Designing a nanobody against a Moraxellaceae terminase

An arginine stands on a helix of the target, a terminase from Moraxellaceae, between a hydrophobic patch and a run of polar and acidic residues. The starting binder, a nanobody, sits across this site. All structures and outcomes here are computed predictions, and none comes from an experiment.

Target sequence: MAKTATQLLRRLMTKADLSNQVSALALLNARQTWSDYVDTQDNQRDWTDVQTVLTELSIIVKQICAGDCRINPETRKDLADLVTMLRHSIATGEILEPKPVPMPMPEPANDDDDGKEAA

Starting nanobody: QVQLVETGGGLVQAGGSLRLSCATSGFDFSRQLAGWYRQAPGKERELVASIDSEGLTVYADSVKGRFTISRDNAKNTISLEMNSLKPDDTAVYYCNITTTSGGYEQNWGQGTQVTVSS

Numbering is sequential along each chain, with no antibody scheme. Mutations are always in the binder, and each design is compared with the parent sequence, the best so far. At the start, the binder's CDR2 loop surrounds that arginine, target R31, while binder L33, L47 and V58 cover the patch around target L25 and L28.

Design 1 is G102K, in CDR3, where the glycine only grazes target D49. What does the mutation do to predicted affinity?

Result: It raises it. The lysine hydrogen-bonds to the backbone of target Q44, and its own backbone bonds to target D49. A long, positive side chain probably suits this acidic region. G102K joins the parent sequence.

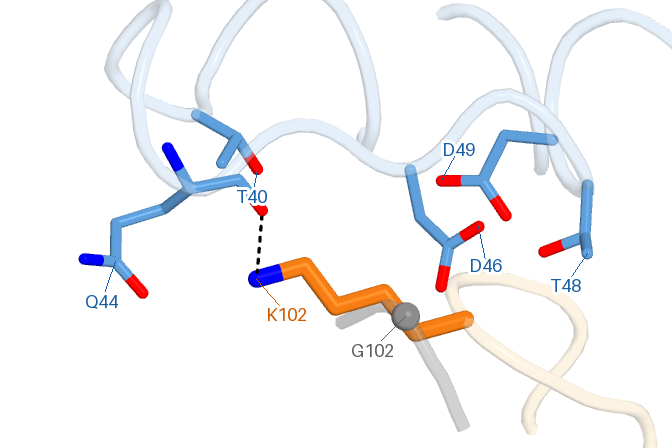
G102K near target Q44, D46 and D49, with the old side chain gray, the new one orange and target residues blue. Dashes in these pictures mark polar contacts in a single prediction; the discussion ignores those that don't recur across predictions.

Design 2 is E54D+T100I. Binder E54 forms salt bridges with target R10 and R31, and binder T100 hydrogen-bonds to target T33. Does the variant have less predicted affinity than the parent sequence?

Result: Yes, far less, and no reliable pose emerges. Aspartate shortens the acid's reach and isoleucine lacks a hydroxyl, but their effects cannot be separated.

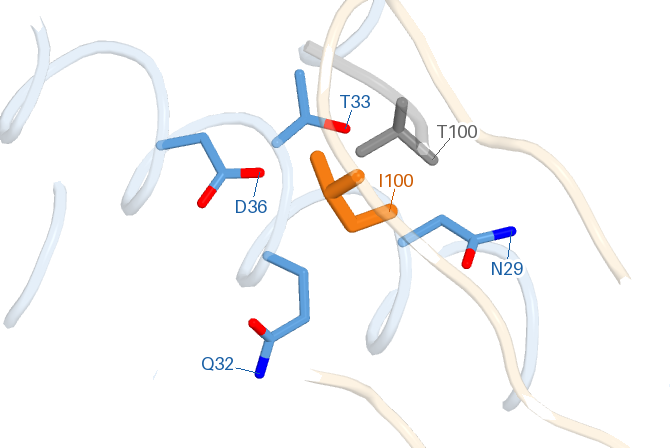
T100I beside target N29, Q32, T33 and D36.

Design 3 is T100N alone, replacing the threonine that bonds to target T33. Is it predicted to be the better binder?

Result: No, it is much worse, and the model cannot place it with confidence. Asparagine can also hydrogen-bond, so polarity alone seems insufficient here.

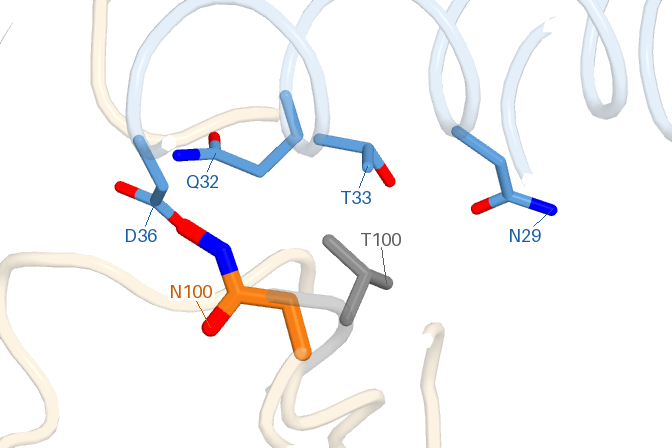
T100N with target N29, Q32, T33 and D36.

Design 4 is T100S, which removes a methyl group from the same partner of target T33. Say whether it raises predicted binding.

Result: It doesn't; it lowers it sharply. Serine rests against target Q32 and T33 without the hydrogen bond. Binder Y104 picks up target N29, while binder V58 leaves target L25. Threonine's branch may be what holds its hydroxyl in position.

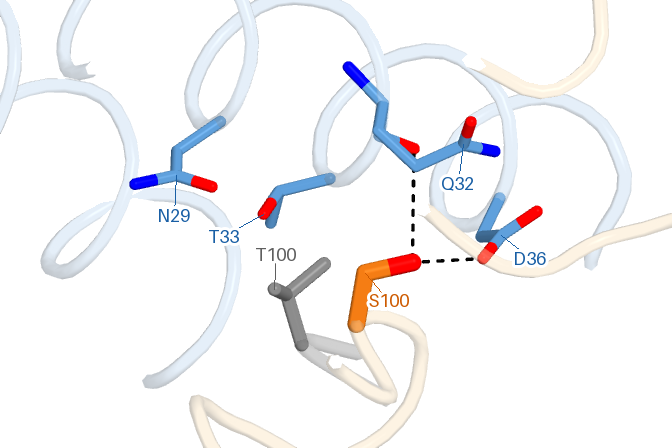
T100S among target N29, Q32, T33 and D36.

Design 5 is S101G. The serine lies against target D36 and hydrogen-bonds to target D49. Is it correct to say that the variant outperforms the parent sequence in modelled binding?

Result: Incorrect; it falls far short. Glycine only brushes target T33, D49 and T52, and the V58 contact with target L25 goes. New contacts, including a salt bridge from binder K102 to target D46, do not compensate. Losing the hydroxyl and loosening the loop may both matter.

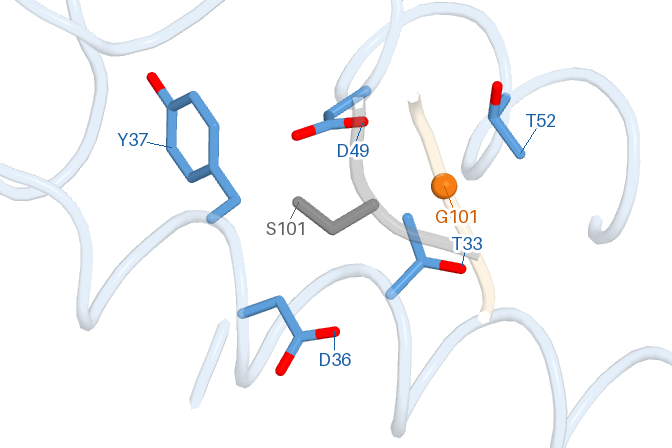
S101G near target T33, D36, D49 and T52.

Design 6 is G103T, at a glycine that scarcely meets target D49. What happens to computed affinity?

Result: It drops steeply. Threonine finds no stable partner, and binder V58 again leaves target L25. The contacts explain little; perhaps the loop needs a backbone shape that glycine allows.

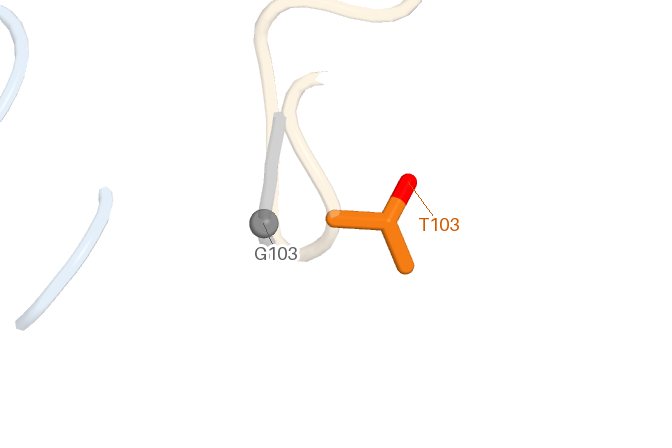
G103T, with no target residue close enough to be drawn.

Design 7 is S50Y+S53D, both in CDR2. Binder S50 lightly touches target L25 and L28, while binder S53 hydrogen-bonds to target R31 and Q32. Is the variant expected to retain less affinity than the parent sequence?

Result: Yes, much less, with no dependable pose. The ring may crowd the leucines, or the aspartate may disrupt the serine's bonds; this pair cannot tell us which.

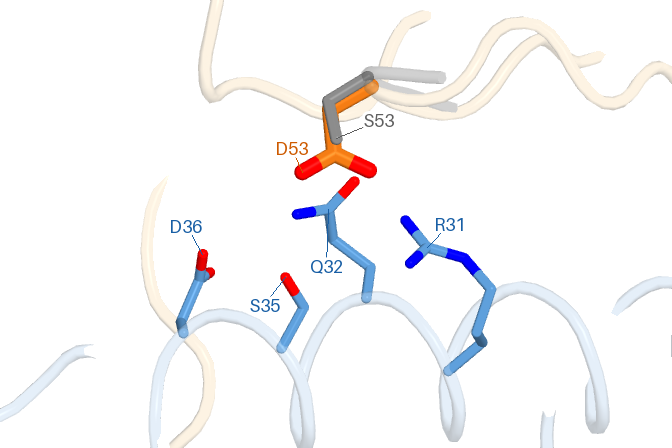
S53D laid onto the earlier design's pose, with target R31, Q32, S35 and D36.

Design 8 is D52L. The aspartate sits against target L28 and forms a salt bridge with target R31. Is the variant predicted to bind better?

Result: No, worse. Leucine contacts target M13 and L28, and the binder adopts a different pose. The lost salt bridge probably helps fix its orientation.

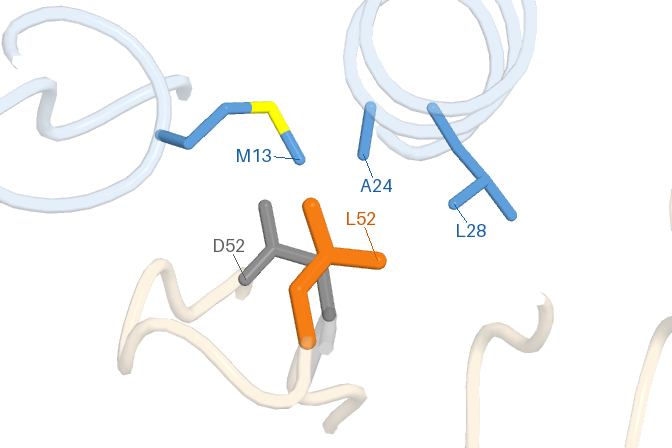
D52L with the old binder laid onto the new pose, beside target M13, A24 and L28.

Design 9 is S50Y alone, at the serine skimming target L25 and L28. Say whether modelled binding rises.

Result: It doesn't; it falls a long way, and the pose is uncertain. A broad, rigid ring may not fit here. This mutation could account for design 7 by itself, leaving the effect of S53D unknown.

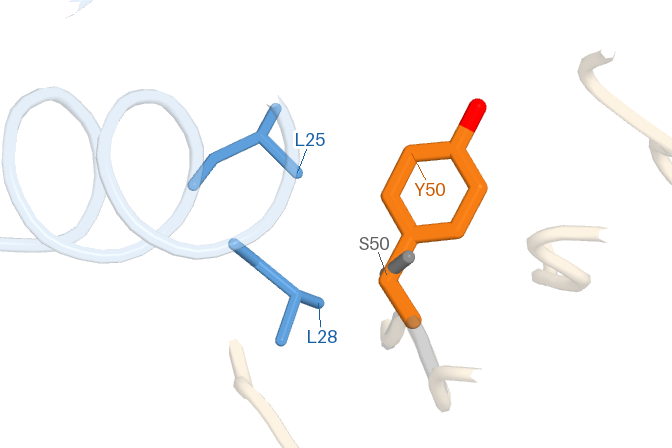
S50Y laid onto the earlier design's pose, next to target L25 and L28.

Design 10 is L56F, in CDR2, where the leucine leans on target M13. Is it correct that the variant is predicted to outperform the parent sequence?

Result: Correct, by a large margin. Phenylalanine keeps target M13 and adds T14 and R31. Its flat ring likely covers more surface and may pair favorably with the arginine's positive charge. The parent sequence now carries G102K+L56F.

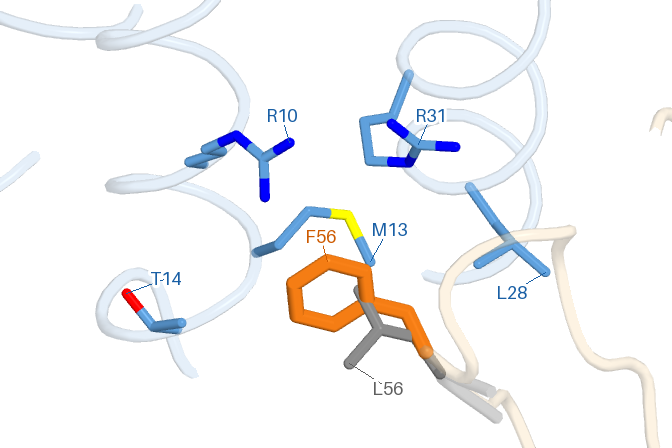
L56F among target R10, M13, T14, L28 and R31.

Design 11 is D52E, lengthening the acid that meets target L28 and R31. What does this do to predicted affinity?

Result: It lowers it greatly. The salt bridge survives, and binder R31 gains contact with target Q32 and D39. However, binder L33, F56 and V58 lose their contacts with target Q32, R31 and L25, respectively. The extra carbon seems to unsettle the surrounding fit.

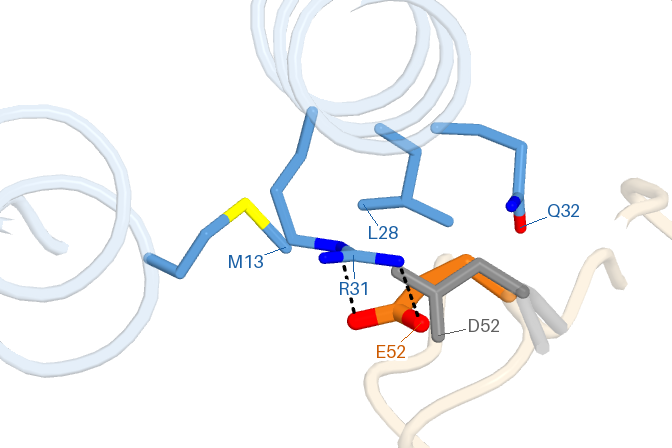
D52E with target M13, L28, R31 and Q32.

Design 12 is R31K+S50R. The binder's own R31, in CDR1, forms a salt bridge with target D39, and binder S50 hardly reaches target L25 and L28. Does the variant hold less computed affinity than the parent sequence?

Result: No, it holds more. K31 keeps the salt bridge and adds a backbone hydrogen bond to target Q32. R50 lies against target L25, perhaps bending to fit where tyrosine cannot. Binder L47 gains target Q21 and binder D52 gains target Q32, though binder S101 loses target D36 and D49. Neither mutation can be credited alone, and both join the parent sequence.

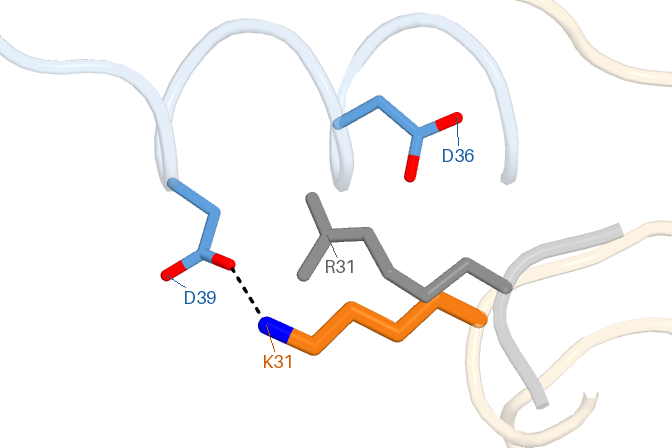
R31K near target D36 and D39.

Design 13 is Y104F, in CDR3. The tyrosine rests on target T52 and E56 and hydrogen-bonds to the latter. Is this predicted to be the better binder?

Result: No, it is worse. Phenylalanine keeps the packing and adds target N29, but the hydrogen bond is gone, which probably explains the decline.

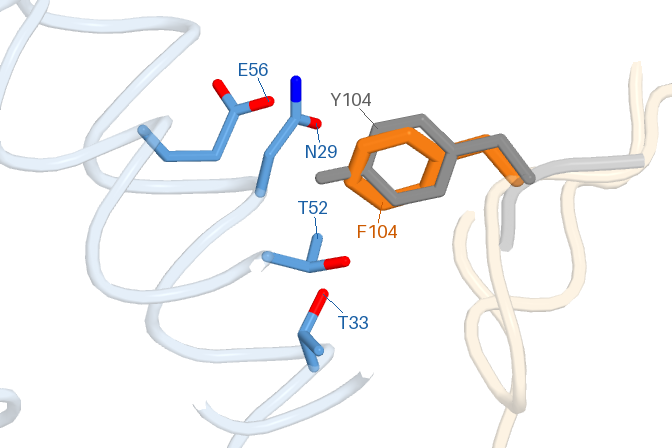
Y104F beside target N29, T33, T52 and E56.

Design 14 is E54Y, replacing the glutamate that bridges target R10 and R31. Say whether it raises expected binding.

Result: It doesn't; binding drops heavily. Tyrosine contacts target R31 and S35 and hydrogen-bonds to the serine, while binder L47 loses target L25. A neutral ring is apparently a poor trade for two salt bridges.

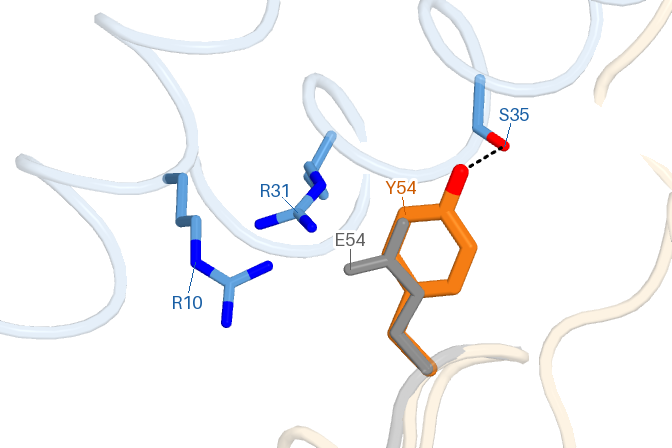
E54Y with target R10, R31 and S35.

Design 15 is F56L+K102G, restoring two starting residues. Binder F56 covers target M13, T14 and R31; binder K102 touches target D46 and bonds through its backbone to target D49. Is it correct that this variant outperforms the parent sequence in predicted binding?

Result: Incorrect; it underperforms badly. Leucine keeps only target M13, and glycine only the backbone bond. Binder R50 gains target L28 as binder L47 loses target Q21. The loss agrees with designs 1 and 10, though each mutation's share is unknown.

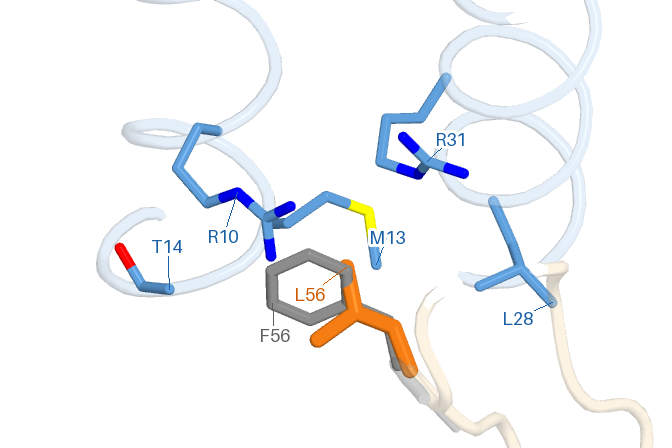
F56L near target R10, M13, T14, L28 and R31.

Design 16 is Y104W, enlarging the ring that contacts target T52 and bonds to target E56. How does modelled affinity respond?

Result: It falls. Tryptophan touches target N29, T52 and E56, but its hydrogen bond goes to target T33, and binder L47 loses target Q21. As with phenylalanine, extra packing does not seem to replace the bond to target E56.

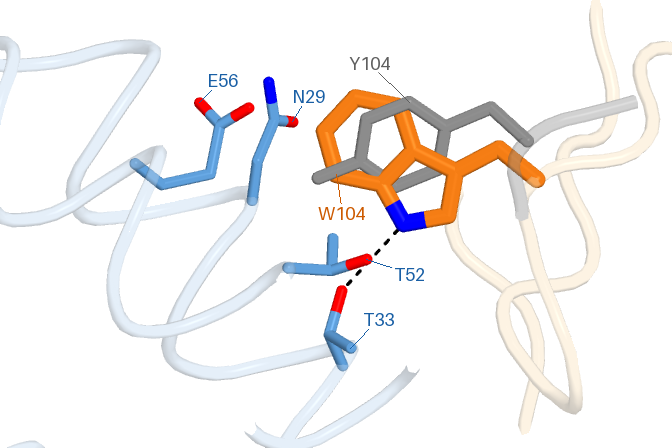
Y104W among target N29, T33, T52 and E56.

Design 17 is D52G. The aspartate now contacts target L28 and Q32 besides its salt bridge to target R31. Does the variant retain less predicted affinity?

Result: Yes, it retains less. Glycine merely grazes target L28 and Q32, and binder S53, E54 and F56 each lose a contact with target R31. Together with the leucine and glutamate variants, this suggests that a short acid organizes the loop around the arginine.

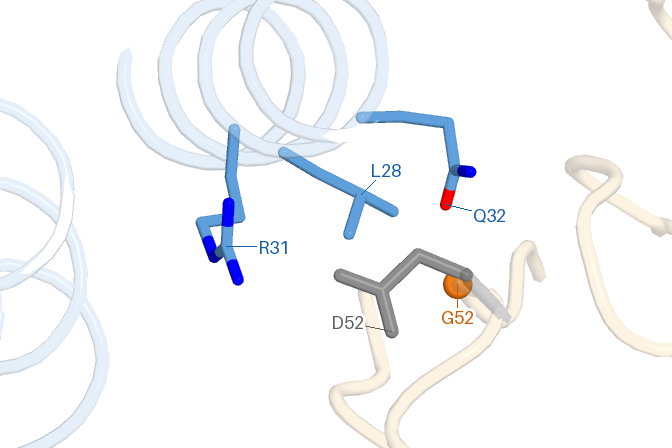
D52G next to target L28, R31 and Q32.

Design 18 is T100F. In the current parent sequence, the threonine rests on target Q32 and T33 and hydrogen-bonds to target D36. Is the variant predicted to bind better?

Result: No, worse. The ring reaches target N29, T33 and T52 but makes no hydrogen bond. Binder R50 and S101 gain contacts, while binder L47, K102 and Y104 lose some. Threonine's compact branch and hydroxyl together seem to suit this spot best.

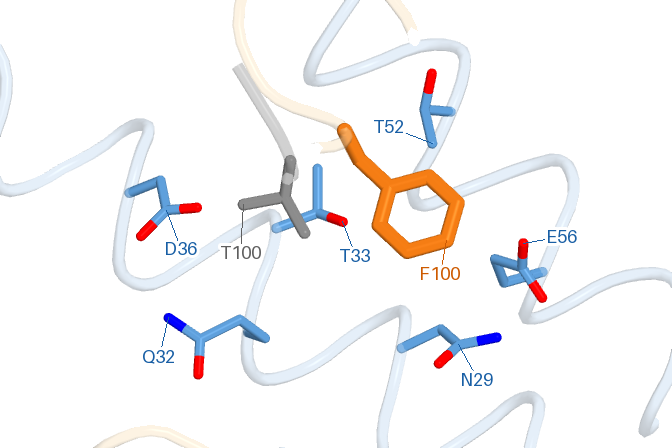
T100F with target N29, Q32, T33, D36, T52 and E56.

The best design overall is design 12, carrying R31K+S50R+L56F+G102K. It is predicted to bind far better than the start, with a confidently modelled interface.

Final nanobody: QVQLVETGGGLVQAGGSLRLSCATSGFDFSKQLAGWYRQAPGKERELVARIDSEGFTVYADSVKGRFTISRDNAKNTISLEMNSLKPDDTAVYYCNITTTSKGYEQNWGQGTQVTVSS

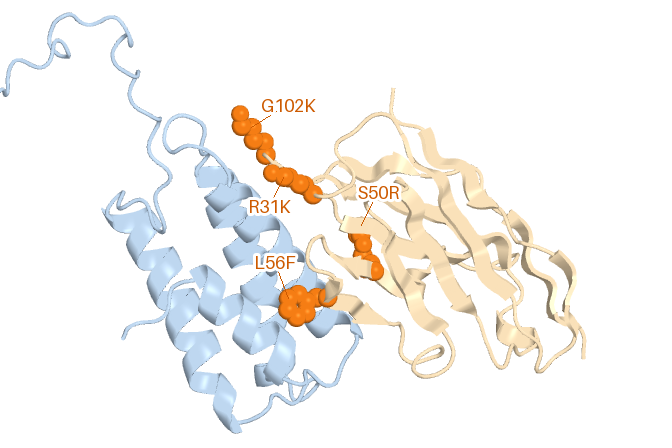
The whole final complex, with the target pale blue, the binder pale orange and side chains that differ from the start as orange spheres.

The predictions favor a binder that encloses target R31 with a short acid at position 52, a glutamate at 54 that also reaches target R10, and a phenylalanine at 56 that extends over target M13 and T14. Binder S53 adds hydrogen bonds, while binder L33, L47 and V58 cover the target's leucine patch. Lysine at 31, facing target D39, and arginine at 50, against target L25, are favored as a pair.

In CDR3, the predictions favor threonine at 100, serine at 101, lysine at 102 near the target's acidic loop, glycine at 103, and tyrosine at 104 to bond with target E56. They argue against tyrosine at 50, lengthening the acid at 52, removing the charge at 52 or 54, and trading the hydrogen bonds at 100 or 104 for more bulk.